# Editing a minibinder against Si:ch1073-126c3.2

The target is Si:ch1073-126c3.2, a protein from the fish family Polypteridae.

Target sequence: MLTWQISGGLLLYFFIRSNALIGFSLPDNCLPSSKDPQMVSEQLRNLTECTKEAIDTWDRRNVALVLSSAKRLMDLLENKQRAACNNIIPAQCDVPIPPSAGGLVCVTISNIRYCKPMCNRGYDFDFIRRSRIYEQCGEHTEYKWTTQYIGGQKLAICSKSSFPVAGAPSAYFPENEECQQVLQNQDLEKTIIDNFLKELKENGINGNHKMGYDCLICGSLPV

Starting binder sequence: MSEPEKVLNDPKKRLETFEHIKKILENNAGEFKSEEDIKDVLRNIFKRFEGSELFKEFFKDFLKKQKGELMSKAGRLFEEVISE

Predicted complex (target, then binder):
Amino acid sequence: MLTWQISGGLLLYFFIRSNALIGFSLPDNCLPSSKDPQMVSEQLRNLTECTKEAIDTWDRRNVALVLSSAKRLMDLLENKQRAACNNIIPAQCDVPIPPSAGGLVCVTISNIRYCKPMCNRGYDFDFIRRSRIYEQCGEHTEYKWTTQYIGGQKLAICSKSSFPVAGAPSAYFPENEECQQVLQNQDLEKTIIDNFLKELKENGINGNHKMGYDCLICGSLPV
Amino acid sequence: MSEPEKVLNDPKKRLETFEHIKKILENNAGEFKSEEDIKDVLRNIFKRFEGSELFKEFFKDFLKKQKGELMSKAGRLFEEVISE
Repeated sequence: MLTWQISGGLLLYFFIRSNALIGFSLPDNCLPSSKDPQMVSEQLRNLTECTKEAIDTWDRRNVALVLSSAKRLMDLLENKQRAACNNIIPAQCDVPIPPSAGGLVCVTISNIRYCKPMCNRGYDFDFIRRSRIYEQCGEHTEYKWTTQYIGGQKLAICSKSSFPVAGAPSAYFPENEECQQVLQNQDLEKTIIDNFLKELKENGINGNHKMGYDCLICGSLPV
Repeated sequence: MSEPEKVLNDPKKRLETFEHIKKILENNAGEFKSEEDIKDVLRNIFKRFEGSELFKEFFKDFLKKQKGELMSKAGRLFEEVISE
């Protein structure tokens, strides 16, 4: 059964068990609306609102069932989104991990990958970053990402805060435009990347900008 | 009213923000090489509140109530910062 449509939709989730039986007119186990991102987004919003009405009747086992299914869909989407940014230079650098409730703006200059951590509005960095605008990876770092006591490829941590103080003003996404909303708006995404390139030049990083490798990577939504 | 003043005039938001600043100082304790590093952080935070007299009074009082060596030092250094 496809749990995607458990909110009382018309959907029949078991086509897998019956393909051979139908033979001449196979039911599509996926609704046509499942192929339209705008419709999927609308259906998820509606499902959330309807679940608010019913959730008090669910026991913890049913909450675990539904939560597990929702997480699988989120992982699928996040993996697809991050895959668009997996082609980086230098190729020896790992793909960095963006902060939850934030993102990374990444560019390559003179065979060095630079990434700027950013937090969504309503979040702030756990560590002071006012003068530490970016992290980097290249031959001089032995192709390991610089981090701020976090380790690995996770470059920053964003935590809920109503009044951010830890980062430079440019390290926060605009009001009402979280990382995911910036990804929906190509002009805004370009503006944020261009601002980072300008900041790199102001920090004395003047080299050959590798066009076509600029990327915005969004972190997971906070749980 | 400015965003800093809105935060300072809301007791819940004010406390949440001050606890967040305390957490930031504690997270960075290993990076402070001297008292001047701590003062630089406090100066930048004070600037973020636009030099507000309300921030001076509320944050000073908040720091006086905190326990521990780092917070005691931060309280003394903040007094120095607001006197500059």

The site is mostly loop, with short pieces of strand. One stretch of the target presents acidic Asp124 and Asp126, hydrophobic Phe127 and Ile128, and basic Arg130. Another carries Ser161, Ser162 and a hydrophobic run of Phe163, Pro164 and Val165. Tyr149 also contributes from a loop.

The 84-residue binder meets this surface with its first three helices, and every residue numbered above 100 belongs to the target. Each trial edits the best design so far, called the reference. All structures and binding effects here come from computation, not from measurement.

## Trial 1: What does serine in place of Asn27 do?

Result: The variant is a poorer predicted binder, and the starting design stays the reference. On helix 2, Asn27 hydrogen-bonds to the backbone of target Asp126 and rests against Phe127. Serine keeps the ring contact but loses the bond, probably because it is too short.

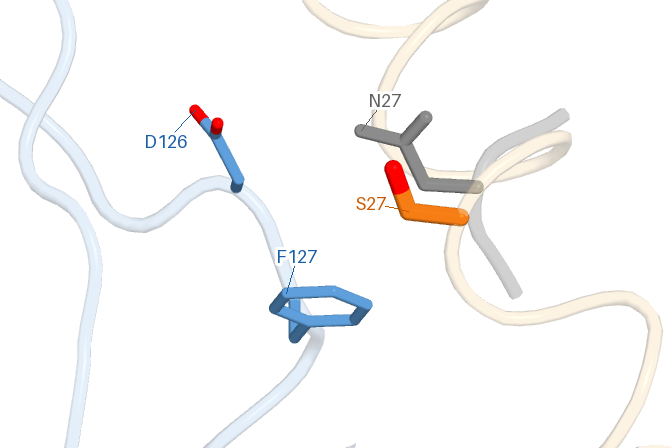
Serine in place of Asn27 near target Asp126 and Phe127, with the old side chain gray, the new one orange and target residues blue. Throughout, dashed lines are the polar contacts of just the one model drawn; a bond that most other predictions lack is treated as absent in the text.

## Trial 2: How does tryptophan in place of Glu16 fare?

Result: It scores below the reference. Glu16, on helix 2, only grazes target Ser162, and the much larger tryptophan does no more. Binder Lys13 and Arg48 pick up contacts, but Thr17 loses target Phe163, suggesting that the bulky ring unsettles its neighbors.

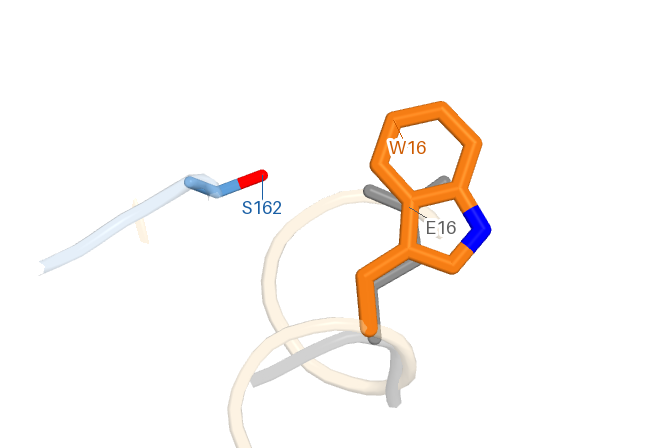
Tryptophan in place of Glu16, with target Ser162.

## Trial 3: What about glutamine in place of Lys13?

Result: The edit is predicted to be tolerated, scoring about level with the reference, and is not kept. Glutamine turns a glancing contact between helix 2 and target Ser162 into a hydrogen bond. Such a bond may gain little over those both groups could make with water.

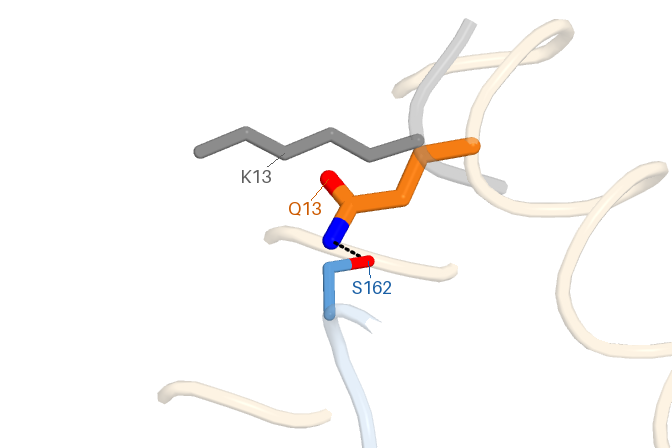
Glutamine in place of Lys13, with target Ser162.

## Trial 4: What happens with phenylalanine in place of Pro4, lysine in place of His20 and glutamate in place of Ala29?

Result: Together they are predicted to be damaging. Lys20 gives up histidine's hydrogen bond to target Asp124 for one to the Phe125 backbone and a salt bridge with Asp126. Position 4 still meets target Phe163, though binder Thr17 no longer does, and position 29 has no lasting contact either way. No single edit can be blamed.

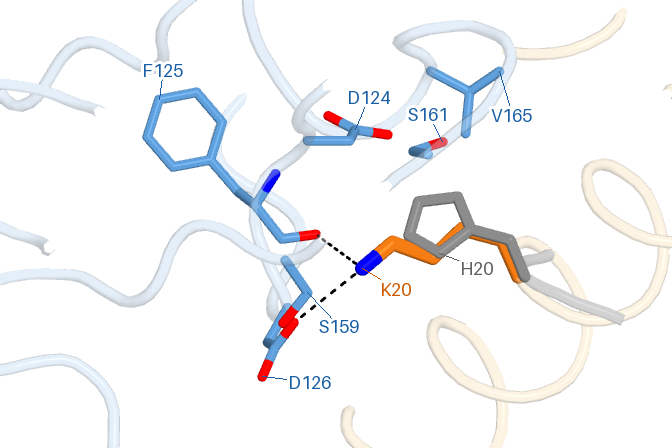
Lysine in place of His20, with target Asp124, Phe125 and Asp126.

## Trial 5: How does glutamine in place of Asn27 compare?

Result: This design scores below the reference. Glutamine offers the same amide on a longer arm and still touches target Phe127, but the bond to the Asp126 backbone disappears. Having the amide at a suitable distance seems to matter.

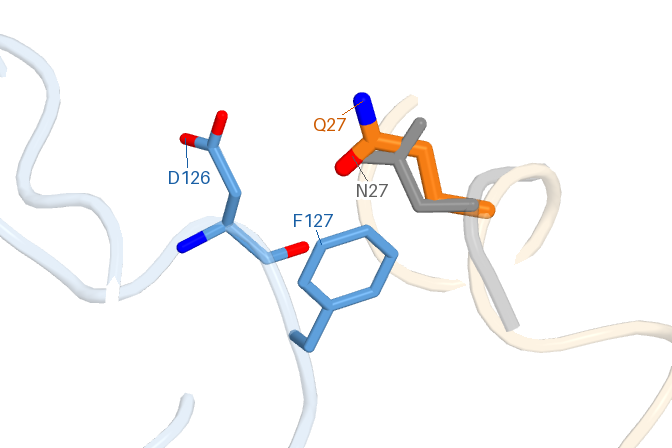
Glutamine in place of Asn27, with target Asp126 and Phe127.

## Trial 6: What does glycine in place of Asn27 do?

Result: Glycine makes a poorer predicted binder. Without a side chain, the position only brushes target Phe127 and Tyr149. Serine, glutamine and glycine all forfeit the hydrogen bond to the Asp126 backbone, making that the likeliest shared cause.

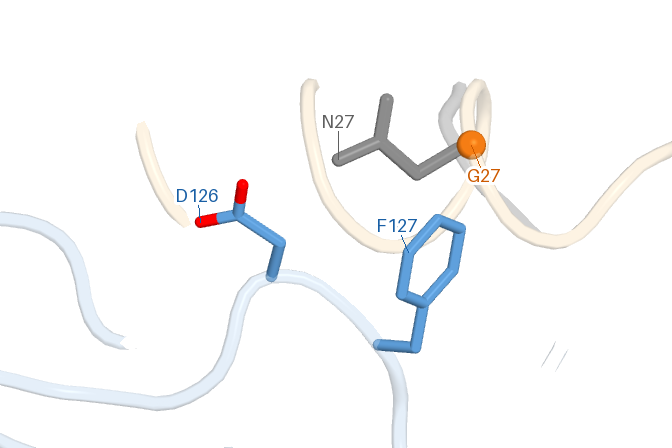
Glycine in place of Asn27, with target Asp126 and Phe127.

## Trial 7: What about threonine in place of Asn44?

Result: The edit is predicted to be advantageous, and this design becomes the reference. Both residues lie against target Arg130 from helix 3, so the local contact does not explain the gain. A small shift in fit might: binder Lys13 now meets Ser162, and Glu16 meets Ser161 and bonds to the Ser162 backbone, although His20 loses its bond to Asp124.

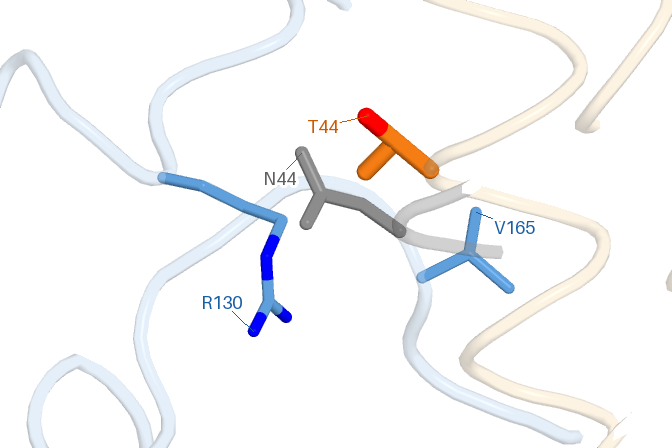
Threonine in place of Asn44, with target Arg130 and Val165.

## Trial 8: What happens with leucine in place of Glu16, isoleucine in place of Glu31 and methionine in place of Val41?

Result: The combination scores below the reference. Leu16 stays beside the target's serines and Ile31 beside Tyr149, but neither side chain can make glutamate's hydrogen bonds. Met41 touches Ile128 as valine does. The lost bonds are a plausible cost, though the edits cannot be separated.

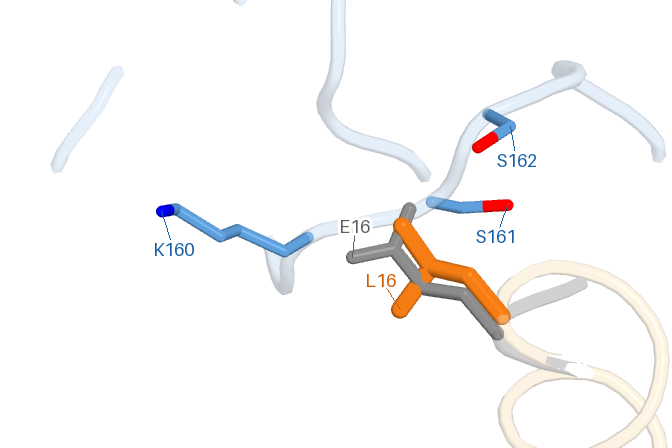
Leucine in place of Glu16, with target Lys160, Ser161 and Ser162.

## Trial 9: How do valine in place of Glu3, leucine in place of His20 and tyrosine in place of Arg48 fare?

Result: The variant is a far poorer predicted binder, with no reliable placement on the target. In the reference, Glu3 touches target Phe163, His20 bonds to the Phe125 backbone, and Arg48 lies across Phe163 and Val165 while bonding to the Pro164 backbone. Disturbing these anchors together may be too much, but the new contacts are unknown.

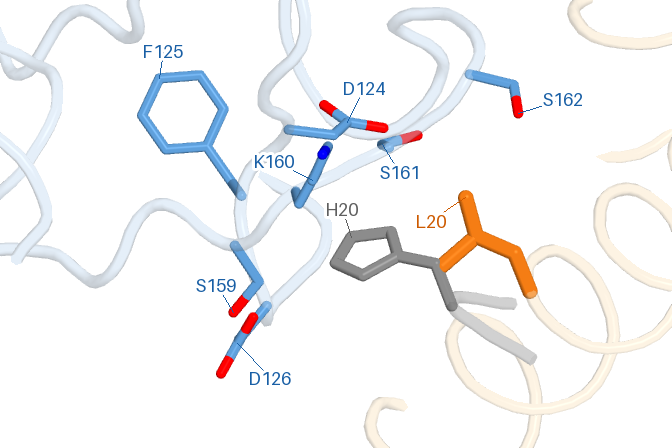
Leucine in place of His20, with target Asp124, Phe125, Asp126 and Ser161.

## Trial 10: How does tyrosine in place of Glu31 compare?

Result: It scores above the reference and is carried forward with Thr44. Glu31, on helix 2, touches target Tyr149 and hydrogen-bonds to it. Tyrosine keeps the contact without that bond, and binder Phe49 now reaches Val165. An aromatic ring probably offers Tyr149 a broader, more compatible surface.

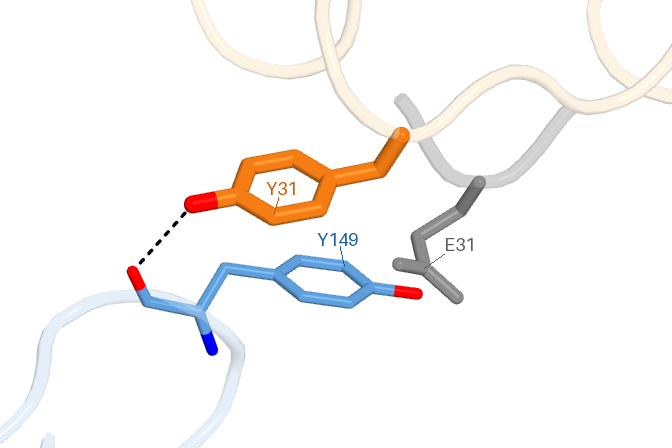
Tyrosine in place of Glu31, with target Tyr149.

## Trial 11: What happens with arginine in place of His20, leucine in place of Val41 and glutamate in place of Lys47?

Result: These edits are predicted to be very damaging. Arg20 keeps the bond to the target's Phe125 backbone and forms a salt bridge with Asp126, but loses histidine's close fit against Asp124 and Ser161. Binder Lys13 and Glu16 also lose contacts with the serines. Leu41 still meets Ile128, and position 47 has no stable partner before or after.

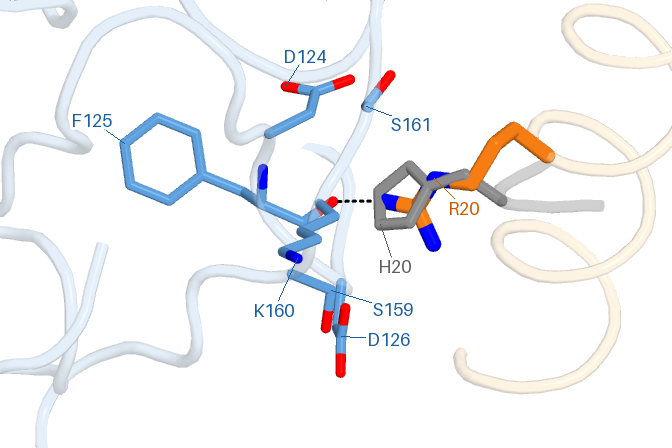
Arginine in place of His20, with target Asp124, Phe125, Asp126 and Ser161.

## Trial 12: What does leucine in place of Val41 do alone?

Result: The design scores about the same as the reference, which is retained. Either hydrophobic side chain on helix 3 sits against target Ile128, so this edit is unlikely to explain the previous drop.

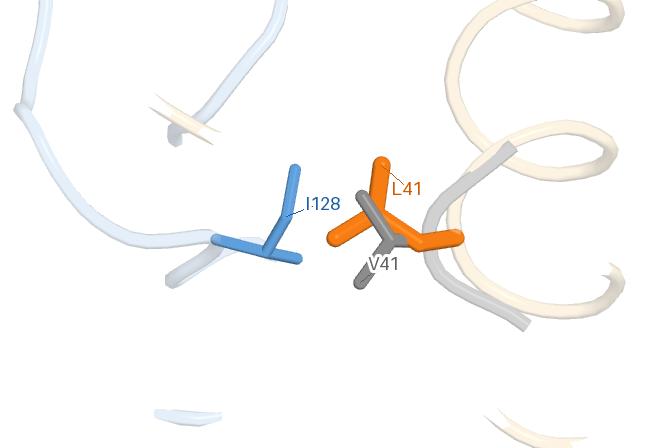
Leucine in place of Val41, with target Ile128.

## Trial 13: What does arginine in place of His20 do alone?

Result: It scores far below the reference, so it could account for trial 11. The salt bridge to target Asp126 forms again, but contact with Asp124 goes, and binder Lys13 and Glu16 again lose contacts with the serines. In this setting, the new charge pair apparently cannot pay for accommodating a longer side chain.

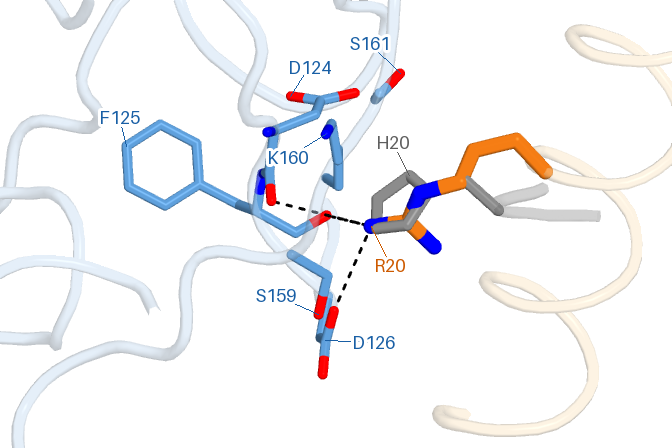
Arginine in place of His20, with target Asp124, Phe125, Asp126 and Ser161.

## Trial 14: What about asparagine in place of Thr17?

Result: This is a far poorer predicted binder. On helix 2, Asn17 keeps threonine's contact with target Phe163 and adds a bond to its backbone, while His20 regains its bond to Asp124. However, binder Lys13 and Glu16 lose contacts at Ser161 and Ser162. The extra bonds may come at the expense of the surrounding fit.

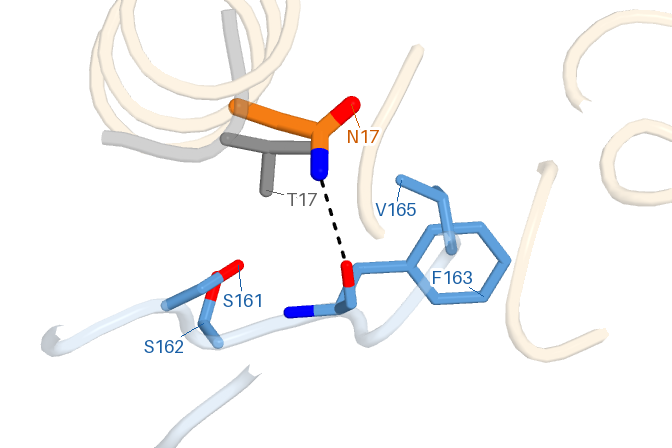
Asparagine in place of Thr17, with target Ser161, Ser162, Phe163 and Val165.

## Trial 15: How do leucine in place of Ile21, glycine in place of Thr44 and phenylalanine in place of Arg48 fare?

Result: The set is predicted to be severely damaging and leaves the binder's position uncertain. In the reference, Ile21 only skims target Val165 and Thr44 touches Arg130. Glycine can destabilize a helix, and phenylalanine cannot reproduce arginine's bond to the Pro164 backbone. Either could contribute, but neither is isolated.

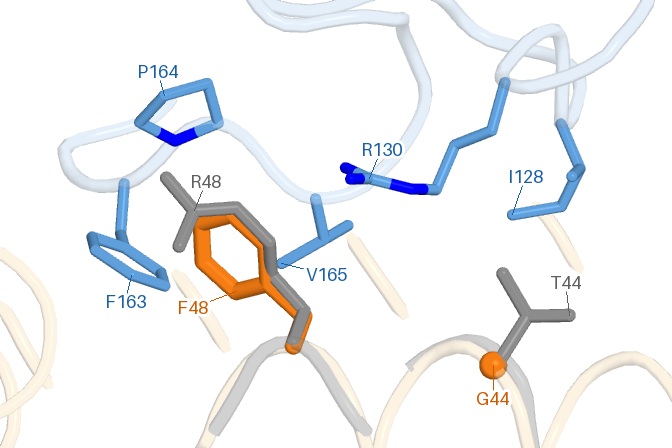
Phenylalanine in place of Arg48 and glycine in place of Thr44, overlaid on the reference pose near target Arg130, Phe163, Pro164 and Val165.

## Trial 16: What happens with serine in place of Glu16, aspartate in place of Ile45 and leucine in place of Arg48?

Result: The variant scores far below the reference. Ser16 loses glutamate's bonds to target Ser162. Asp45 trades hydrophobic contact with Val165 for a salt bridge to Arg130, and Leu48 keeps Val165 but lets go of Phe163 and Pro164. A looser hold on this hydrophobic loop is a plausible cause, though the edits are not separated.

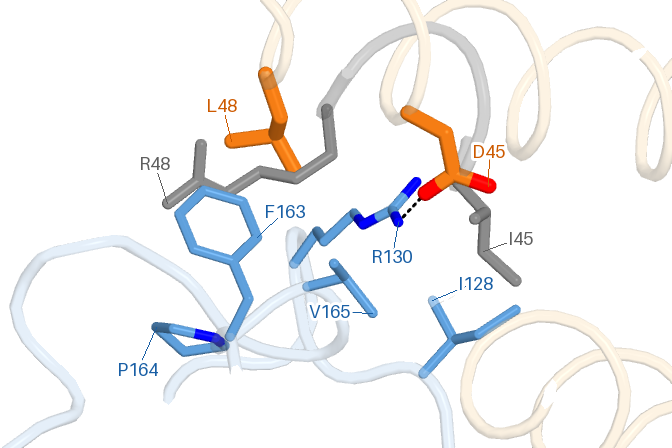
Leucine in place of Arg48 and aspartate in place of Ile45, with target Arg130, Phe163, Pro164 and Val165.

## Trial 17: How do arginine in place of His20, glutamine in place of Asn28 and glutamate in place of Thr44 fare?

Result: The variant is a better predicted binder, and all three edits are kept. Where Asn28 makes only faint contact, Gln28 lies against target Phe127 and Tyr149 and bonds to the Ile128 backbone. Glu44 keeps threonine's contact with Arg130 and adds a salt bridge to it, a hydrogen bond to Ser131 and contact with Ile128.

Arg20 pairs with Asp126 and now bonds to the backbone of Asp124 as well as Phe125. The serine contacts lost in trial 13 are lost here too, so they are not indispensable. The accompanying edits may seat arginine better or simply outweigh its cost.

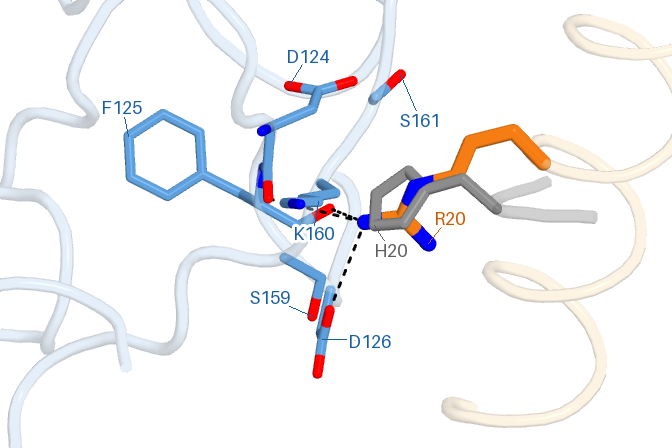
Arginine in place of His20, with target Asp124, Phe125, Asp126 and Ser161.

## What this target wants

The best design comes from trial 17 and is a far better predicted binder than the start, with a confidently modelled interface. It differs from the start at Arg20, Gln28, Tyr31 and Glu44.

Final sequence: MSEPEKVLNDPKKRLETFERIKKILENQAGYFKSEEDIKDVLREIFKRFEGSELFKEFFKDFLKKQKGELMSKAGRLFEEVISE

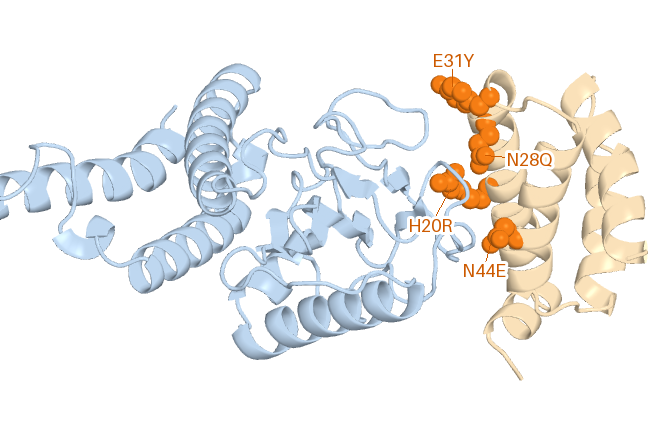
The final complex, with the target pale blue, the binder pale orange and side chains that differ from the start as orange spheres.

On helix 2, the predictions favor polar side chains that reach the target's backbone from Asp124 to Ile128. Asn27 is the clearest case, outscoring every replacement tried. Arg20 and Gln28 extend that bonding, but are supported only as a set with Glu44, the acidic partner on helix 3 for target Arg130. Without those companions, histidine is preferred at position 20.

Around these bonds, the predictions favor covering the target's hydrophobic side chains: tyrosine at position 31 for Tyr149, valine or leucine at 41 for Ile128, and Ile24 for Phe127. Binder Pro4, Val7, Arg48 and Phe49 gather around target Phe163. Arg48 supplies both a long packing surface and a bond to the backbone, and every variant replacing it scores far lower, although always alongside other edits.

The predictions argue against replacing Asn27, putting asparagine at position 17 or tryptophan at 16, and giving up hydrophobic contact to gain a charge pair. A new hydrogen bond or salt bridge appears to help only when the surrounding interface suits it.